Side-chain swaps in a nanobody against an Acinetobacter Rieske protein

The target is a Rieske domain-containing protein from Acinetobacter: MIQQWIPILPSVLLEPKEVIQAFVQDIEVVIWRSEQGRVQIWENRCPHRSVRLSLGEVHGESLICAYHGWQFSADHGQCQRIPAQPTQRVPSTLCSTTYAVAEHDGMIWFGGHSHENQSLDMPQSSSYHHYAGSVHLQGDLTDIQQVLSAWGTQIAPWQWQLTQADLDAMLWLTPIQQDQAMLHMMKHSSHSLADAFHRLQKIRDQIENKQEISYV

The starting nanobody, numbered sequentially rather than by an antibody scheme, is: QVQLQESGGGLVQAGGSLRLSCAASGTSKKIFGMGWYRQAPGKERELVASITLGGLTNYADSVKGRFTISRDNAKNTVYLQMNSLKPEDTAVYYCAVSTNINGNLKDGYDYWGQGTQVTVSS

Nothing here was measured in a laboratory, and all structures and effects on binding are computed predictions.

The first variant, N102Y in the nanobody's CDR3, ranks about level with the starting design. N102 hydrogen-bonds to the backbone of target F23 and lies against F23 and I176. Tyrosine keeps these contacts and also reaches A22, H136 and M182. However, the nanobody shifts, and its I101 loses a backbone hydrogen bond to target Q21. Gains and losses may cancel, and the starting design remains the running best.

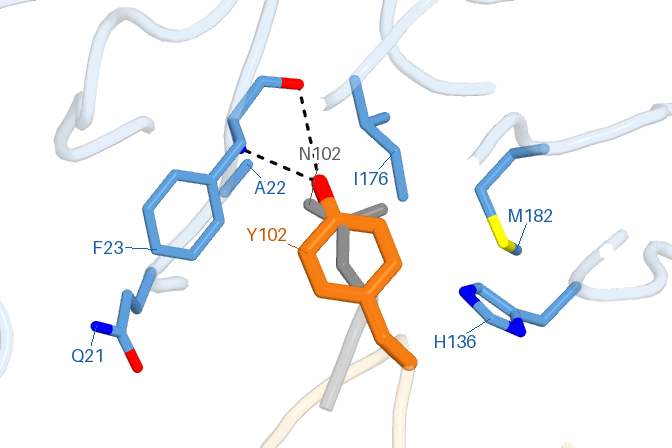
N102Y near target F23, H136, I176 and M182, with the old side chain in gray, the new one in orange and target residues in blue. Here and below, any dashes link polar atoms that lie close in one sampled model; the description keeps to bonds found in a majority of the models.

Pairing L53W in CDR2 with N100S in CDR3 ranks better. L53 only grazes target L13, and tryptophan finds no lasting contact. Serine stays against target Q21, as asparagine did, but its hydrogen bond goes to that residue's backbone. A shorter polar side chain may fit this strand more closely, though neither swap is tested alone. Both enter the running best.

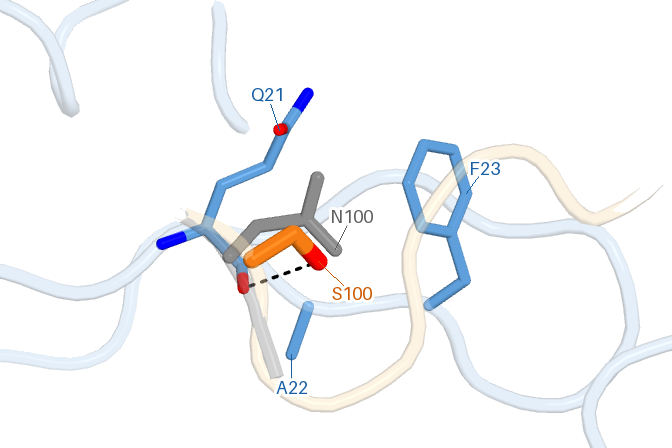
N100S beside target Q21, A22 and F23.

With T57V in CDR2 and S100R, the design ranks far lower and cannot be placed reliably on the target. The backbone of T57 had hydrogen-bonded to target Q201 and R204, while S100 sat against Q21. Arginine may be too long for that spot, but the lost threonine hydroxyl could also matter. Neither swap is kept.

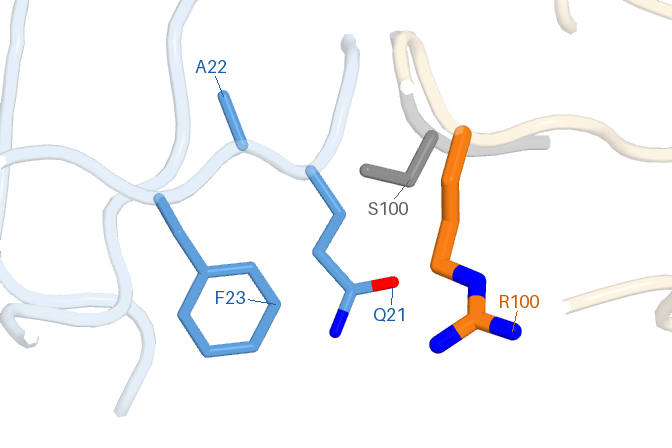
S100R with target Q21, A22 and F23.

Two CDR3 swaps, I101F and K106R, together rank higher. Isoleucine touched target L9, I20 and A22. Phenylalanine keeps L9 and the backbone bond to Q21, and trades the other contacts for P10, L13, M182 and H184, a largely nonpolar patch that should suit an aromatic ring. Where lysine had no stable partner, R106 meets target F23 and hydrogen-bonds to Q177 and, through its own backbone, Q180. Either swap could be responsible, and both are carried forward.

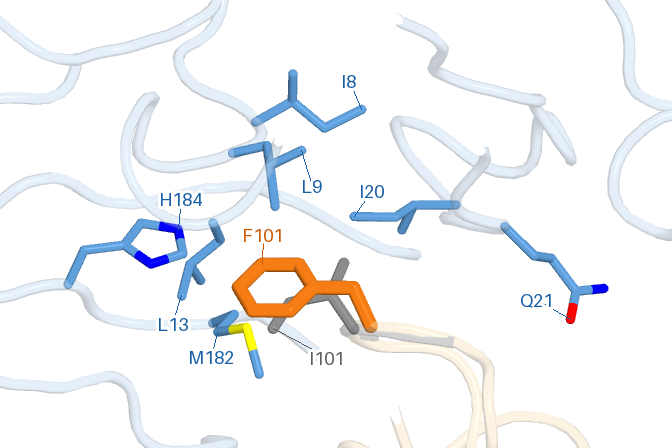
I101F among target L9, L13, Q21, M182 and H184.

Combining G55Y in CDR2 with N102D ranks far worse, leaving no dependable model of the complex. G55 barely reached target F197, whereas N102 lay against A22, F23, I176 and M182 and hydrogen-bonded to the backbone of F23. Aspartate would bring a charge into these nonpolar surroundings, and tyrosine might strain the loop at a former glycine. The running best is unchanged.

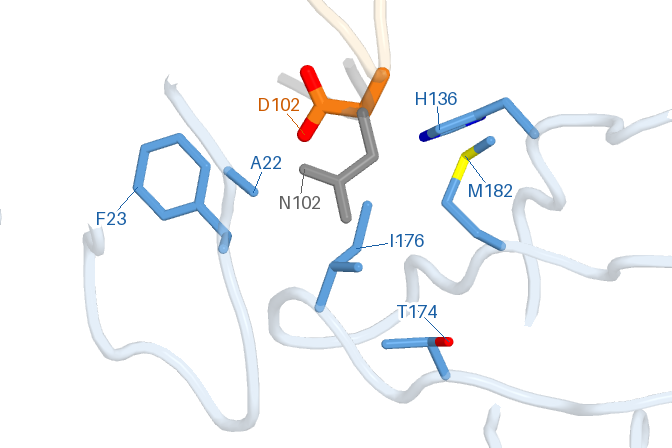
N102D near target A22, F23, I176 and M182.

G54Y, also in CDR2, leaves the ranking essentially where it was. Glycine only brushed target F197, and the new ring rests on Y131. The added contact brings no evident benefit, so the running best keeps its glycine.

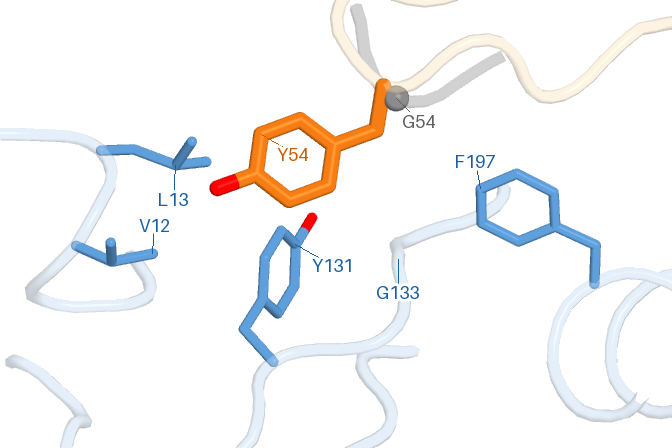
G54Y with target Y131 and F197.

The variant carrying L56N in CDR2 and S98T in CDR3 ranks better. Leucine lay against target V135, F197, L200 and Q201. Asparagine retains V135 and F197 and adds a hydrogen bond to the backbone of S134, while the nanobody's S100 and N102 lose bonds to target Q21 and H136, respectively. Position 98 has no steady contact with either side chain. The bond to S134 is thus a plausible source of the gain, although threonine could act indirectly. Both swaps join the running best.

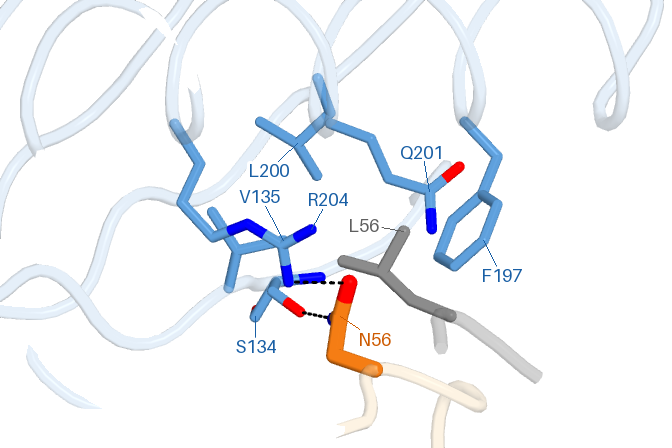
L56N beside target S134, V135, F197 and Q201.

K29L in CDR1, together with S100P, ranks much lower, and the binding position becomes uncertain. K29 hydrogen-bonded to the backbone of target S54 and G56 and rested on L55, but a leucine side chain cannot donate such bonds. Proline also constrains the CDR3 backbone next to target Q21. Either could be damaging, and both are dropped.

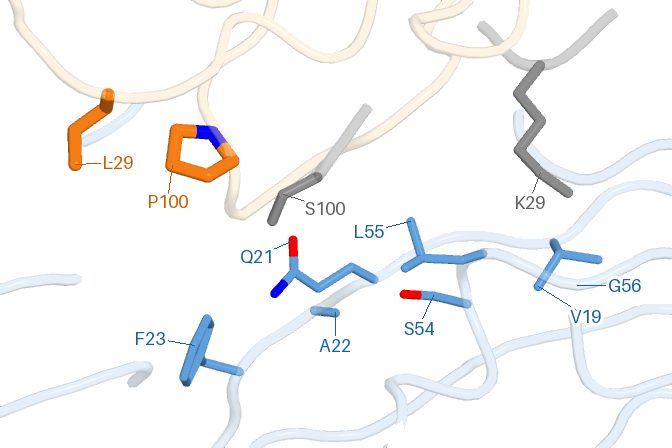
S100P and K29L with target Q21, S54, L55 and G56.

When T52N in CDR2 accompanies N102Y, the variant ranks far worse. Position 52 hardly meets the target before or after. Y102 hydrogen-bonds to the backbone of target I8 in place of F23 and adds contact with T174. The nanobody shifts, and although its K30 gains a salt bridge to target E15, its F101 loses P10 and the backbone bond to Q21. The earlier N102Y variant broke that bond too without falling in rank, so the larger cost here may involve T52N or the changes accumulated since. The running best stands.

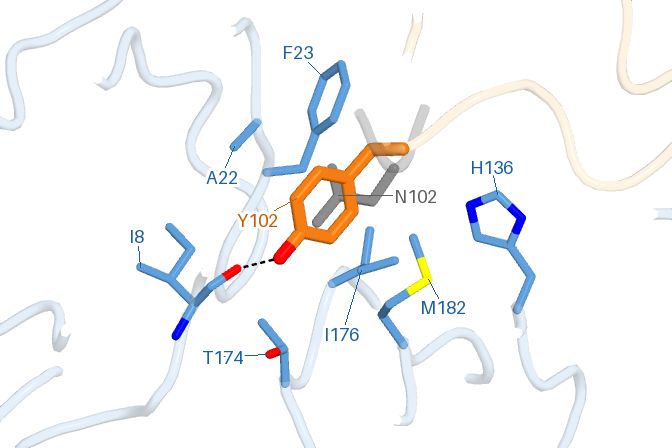
N102Y near target I8, F23, T174, I176 and M182.

N56V with G103I in CDR3 ranks lower. Valine touches target V135, F197 and Q201 but cannot make the side-chain hydrogen bond to S134. Isoleucine makes little more contact than glycine did, and the nanobody's N104 replaces L105 against target H136. The result fits a useful polar bond at 56, though a disturbed CDR3 could also explain it. Neither swap is retained.

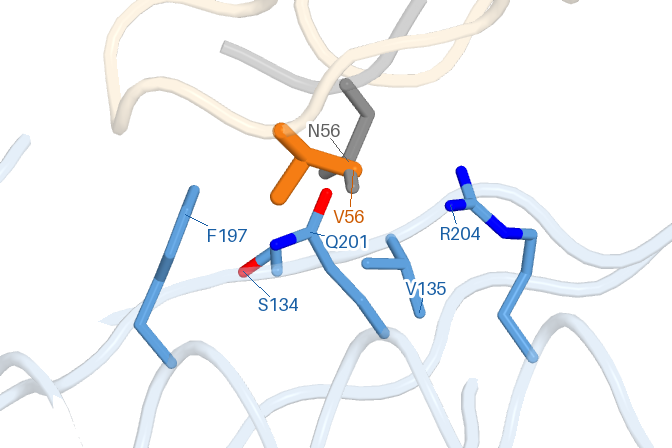
N56V with target S134, V135, F197 and Q201.

The ranking is far worse for K29S plus N56L. Serine loses the lysine's hold on target S54, L55 and G56 and merely skims V19. Restoring leucine at 56 regains Q201 but gives up the bond to S134, and the nanobody's L105 leaves target H136. Since earlier running bests carried L56, the shortened side chain at 29 may account for much of the drop. Both swaps are discarded.

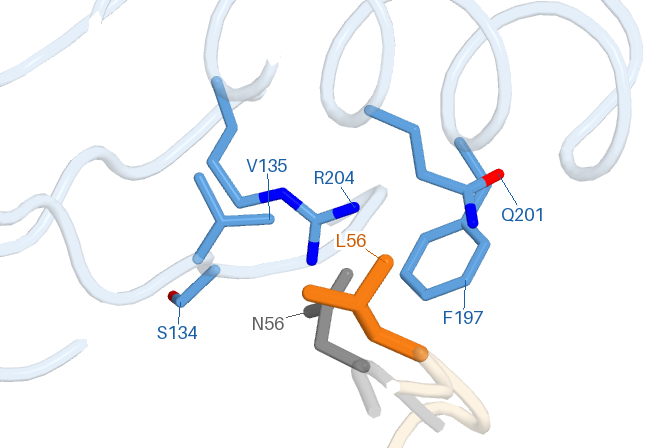
N56L with target S134, V135, F197 and Q201.

F32I in CDR1, paired with S100D, ranks far below the running best and yields no trustworthy placement. F32 had rested on target I20, and S100 on the adjacent Q21. Isoleucine may not reach as far as the ring, and aspartate may be poorly accommodated against the strand, but their effects cannot be separated. The pair is not kept.

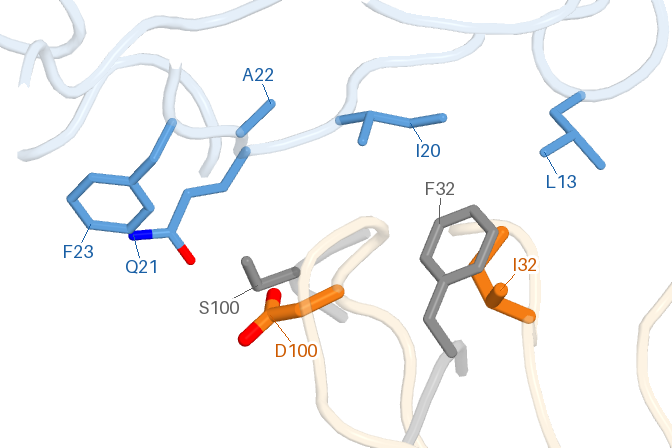
S100D and F32I near target L13, I20 and Q21.

A variant with K30M in CDR1 and N102Y also ranks far worse, with no convincing arrangement of the two proteins. Uncharged methionine cannot preserve the salt bridge from K30 to target E18, and tyrosine at 102 has already been accompanied by shifts of the nanobody. Both may contribute, and the running best stays.

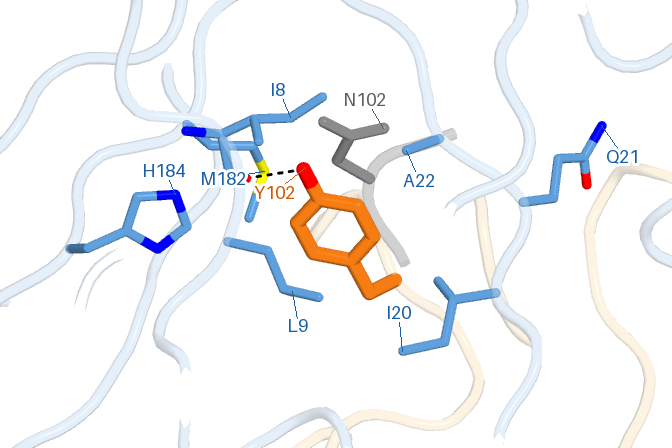
N102Y with target L9, Q21, A22, M182 and H184.

K29N with S100T ranks worse. Asparagine keeps a hydrogen bond to the backbone of target S54 but loses L55 and G56. Threonine hydrogen-bonds to target Q21 and adds contact with F23, while the nanobody's N56 loses its bond to S134. The drop is milder than in the variants with leucine or serine at 29, perhaps because part of the lysine's role survives, though the accompanying swaps differ. Neither change is adopted.

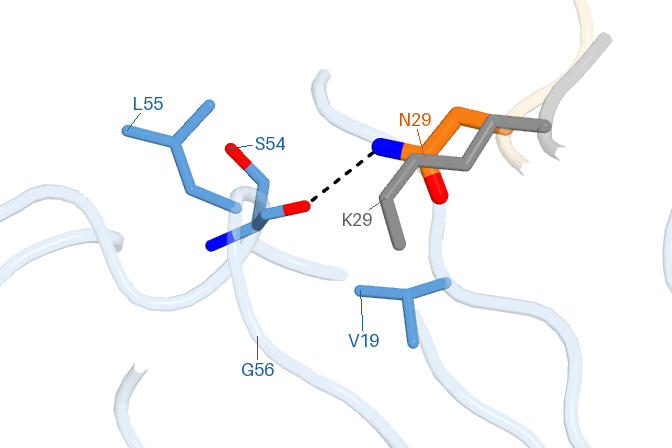
K29N beside target V19, S54, L55 and G56.

On its own, F101W ranks higher. Tryptophan keeps the phenylalanine's contacts with target L9, P10, L13, M182 and H184, along with the backbone bond to Q21. It also reaches A22 and S134 and hydrogen-bonds to the backbone of I8, although the nanobody's N56 loses contact with V135. The larger ring probably fills the patch more completely while offering an NH donor that phenylalanine lacks. This variant becomes the running best.

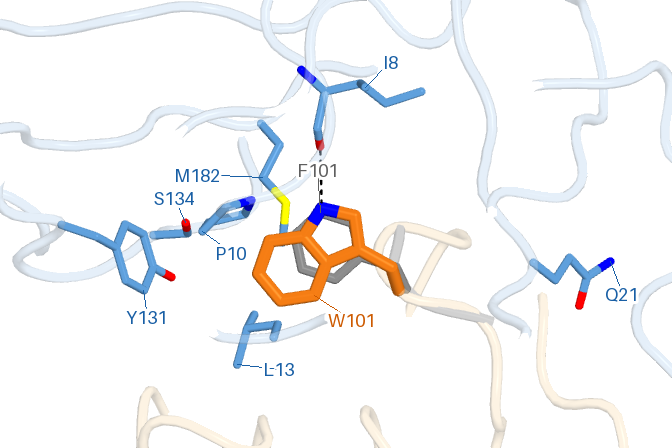
F101W among target I8, P10, L13, Q21, S134 and M182.

The best design overall carries L53W, L56N, S98T, N100S, I101W and K106R. It ranks far better than the start, and its interface is predicted with confidence.

Its sequence is: QVQLQESGGGLVQAGGSLRLSCAASGTSKKIFGMGWYRQAPGKERELVASITWGGNTNYADSVKGRFTISRDNAKNTVYLQMNSLKPEDTAVYYCAVTTSWNGNLRDGYDYWGQGTQVTVSS

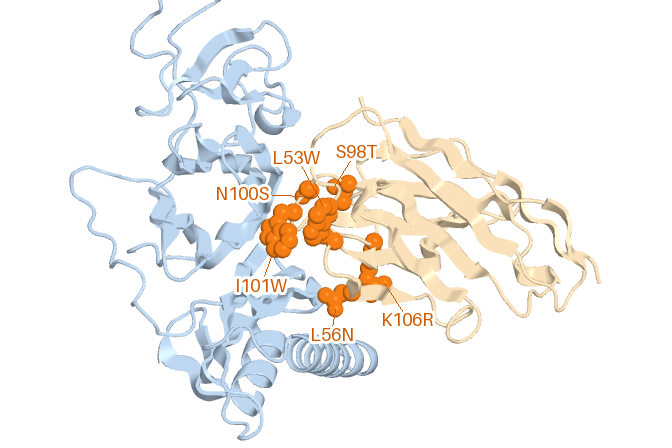
The whole final complex, with the target in pale blue, the nanobody in pale orange and side chains that differ from the start as orange spheres.

Against this target, the predictions most clearly favor a large aromatic residue at nanobody position 101, ideally tryptophan, covering the patch around target L9, P10, L13, M182 and H184 and bonding to the backbone of I8. On either side, they favor a small, neutral serine at 100 against target Q21 and an asparagine at 102 bonding to the backbone of F23. Further along CDR3, L105 rests on target H136, and R106 forms a salt bridge with E208 in the final model.

In CDR1, the favored residues are a long lysine at 29 reaching the target backbone at S54 and G56, a positive charge at 30 facing E18, and phenylalanine at 32 on I20. In CDR2, they are asparagine at 56, bonding to the backbone of target S134 beside F197, and T57, whose backbone bonds to R204. Most of these preferences rest on paired swaps and are less certain than the gain from tryptophan at 101.

The predictions argue against removing either CDR1 lysine, placing a charge or proline at 100, using aspartate or tyrosine at 102, and making 56 purely nonpolar. Extra contact alone, as with tyrosine at 54, need not improve predicted binding.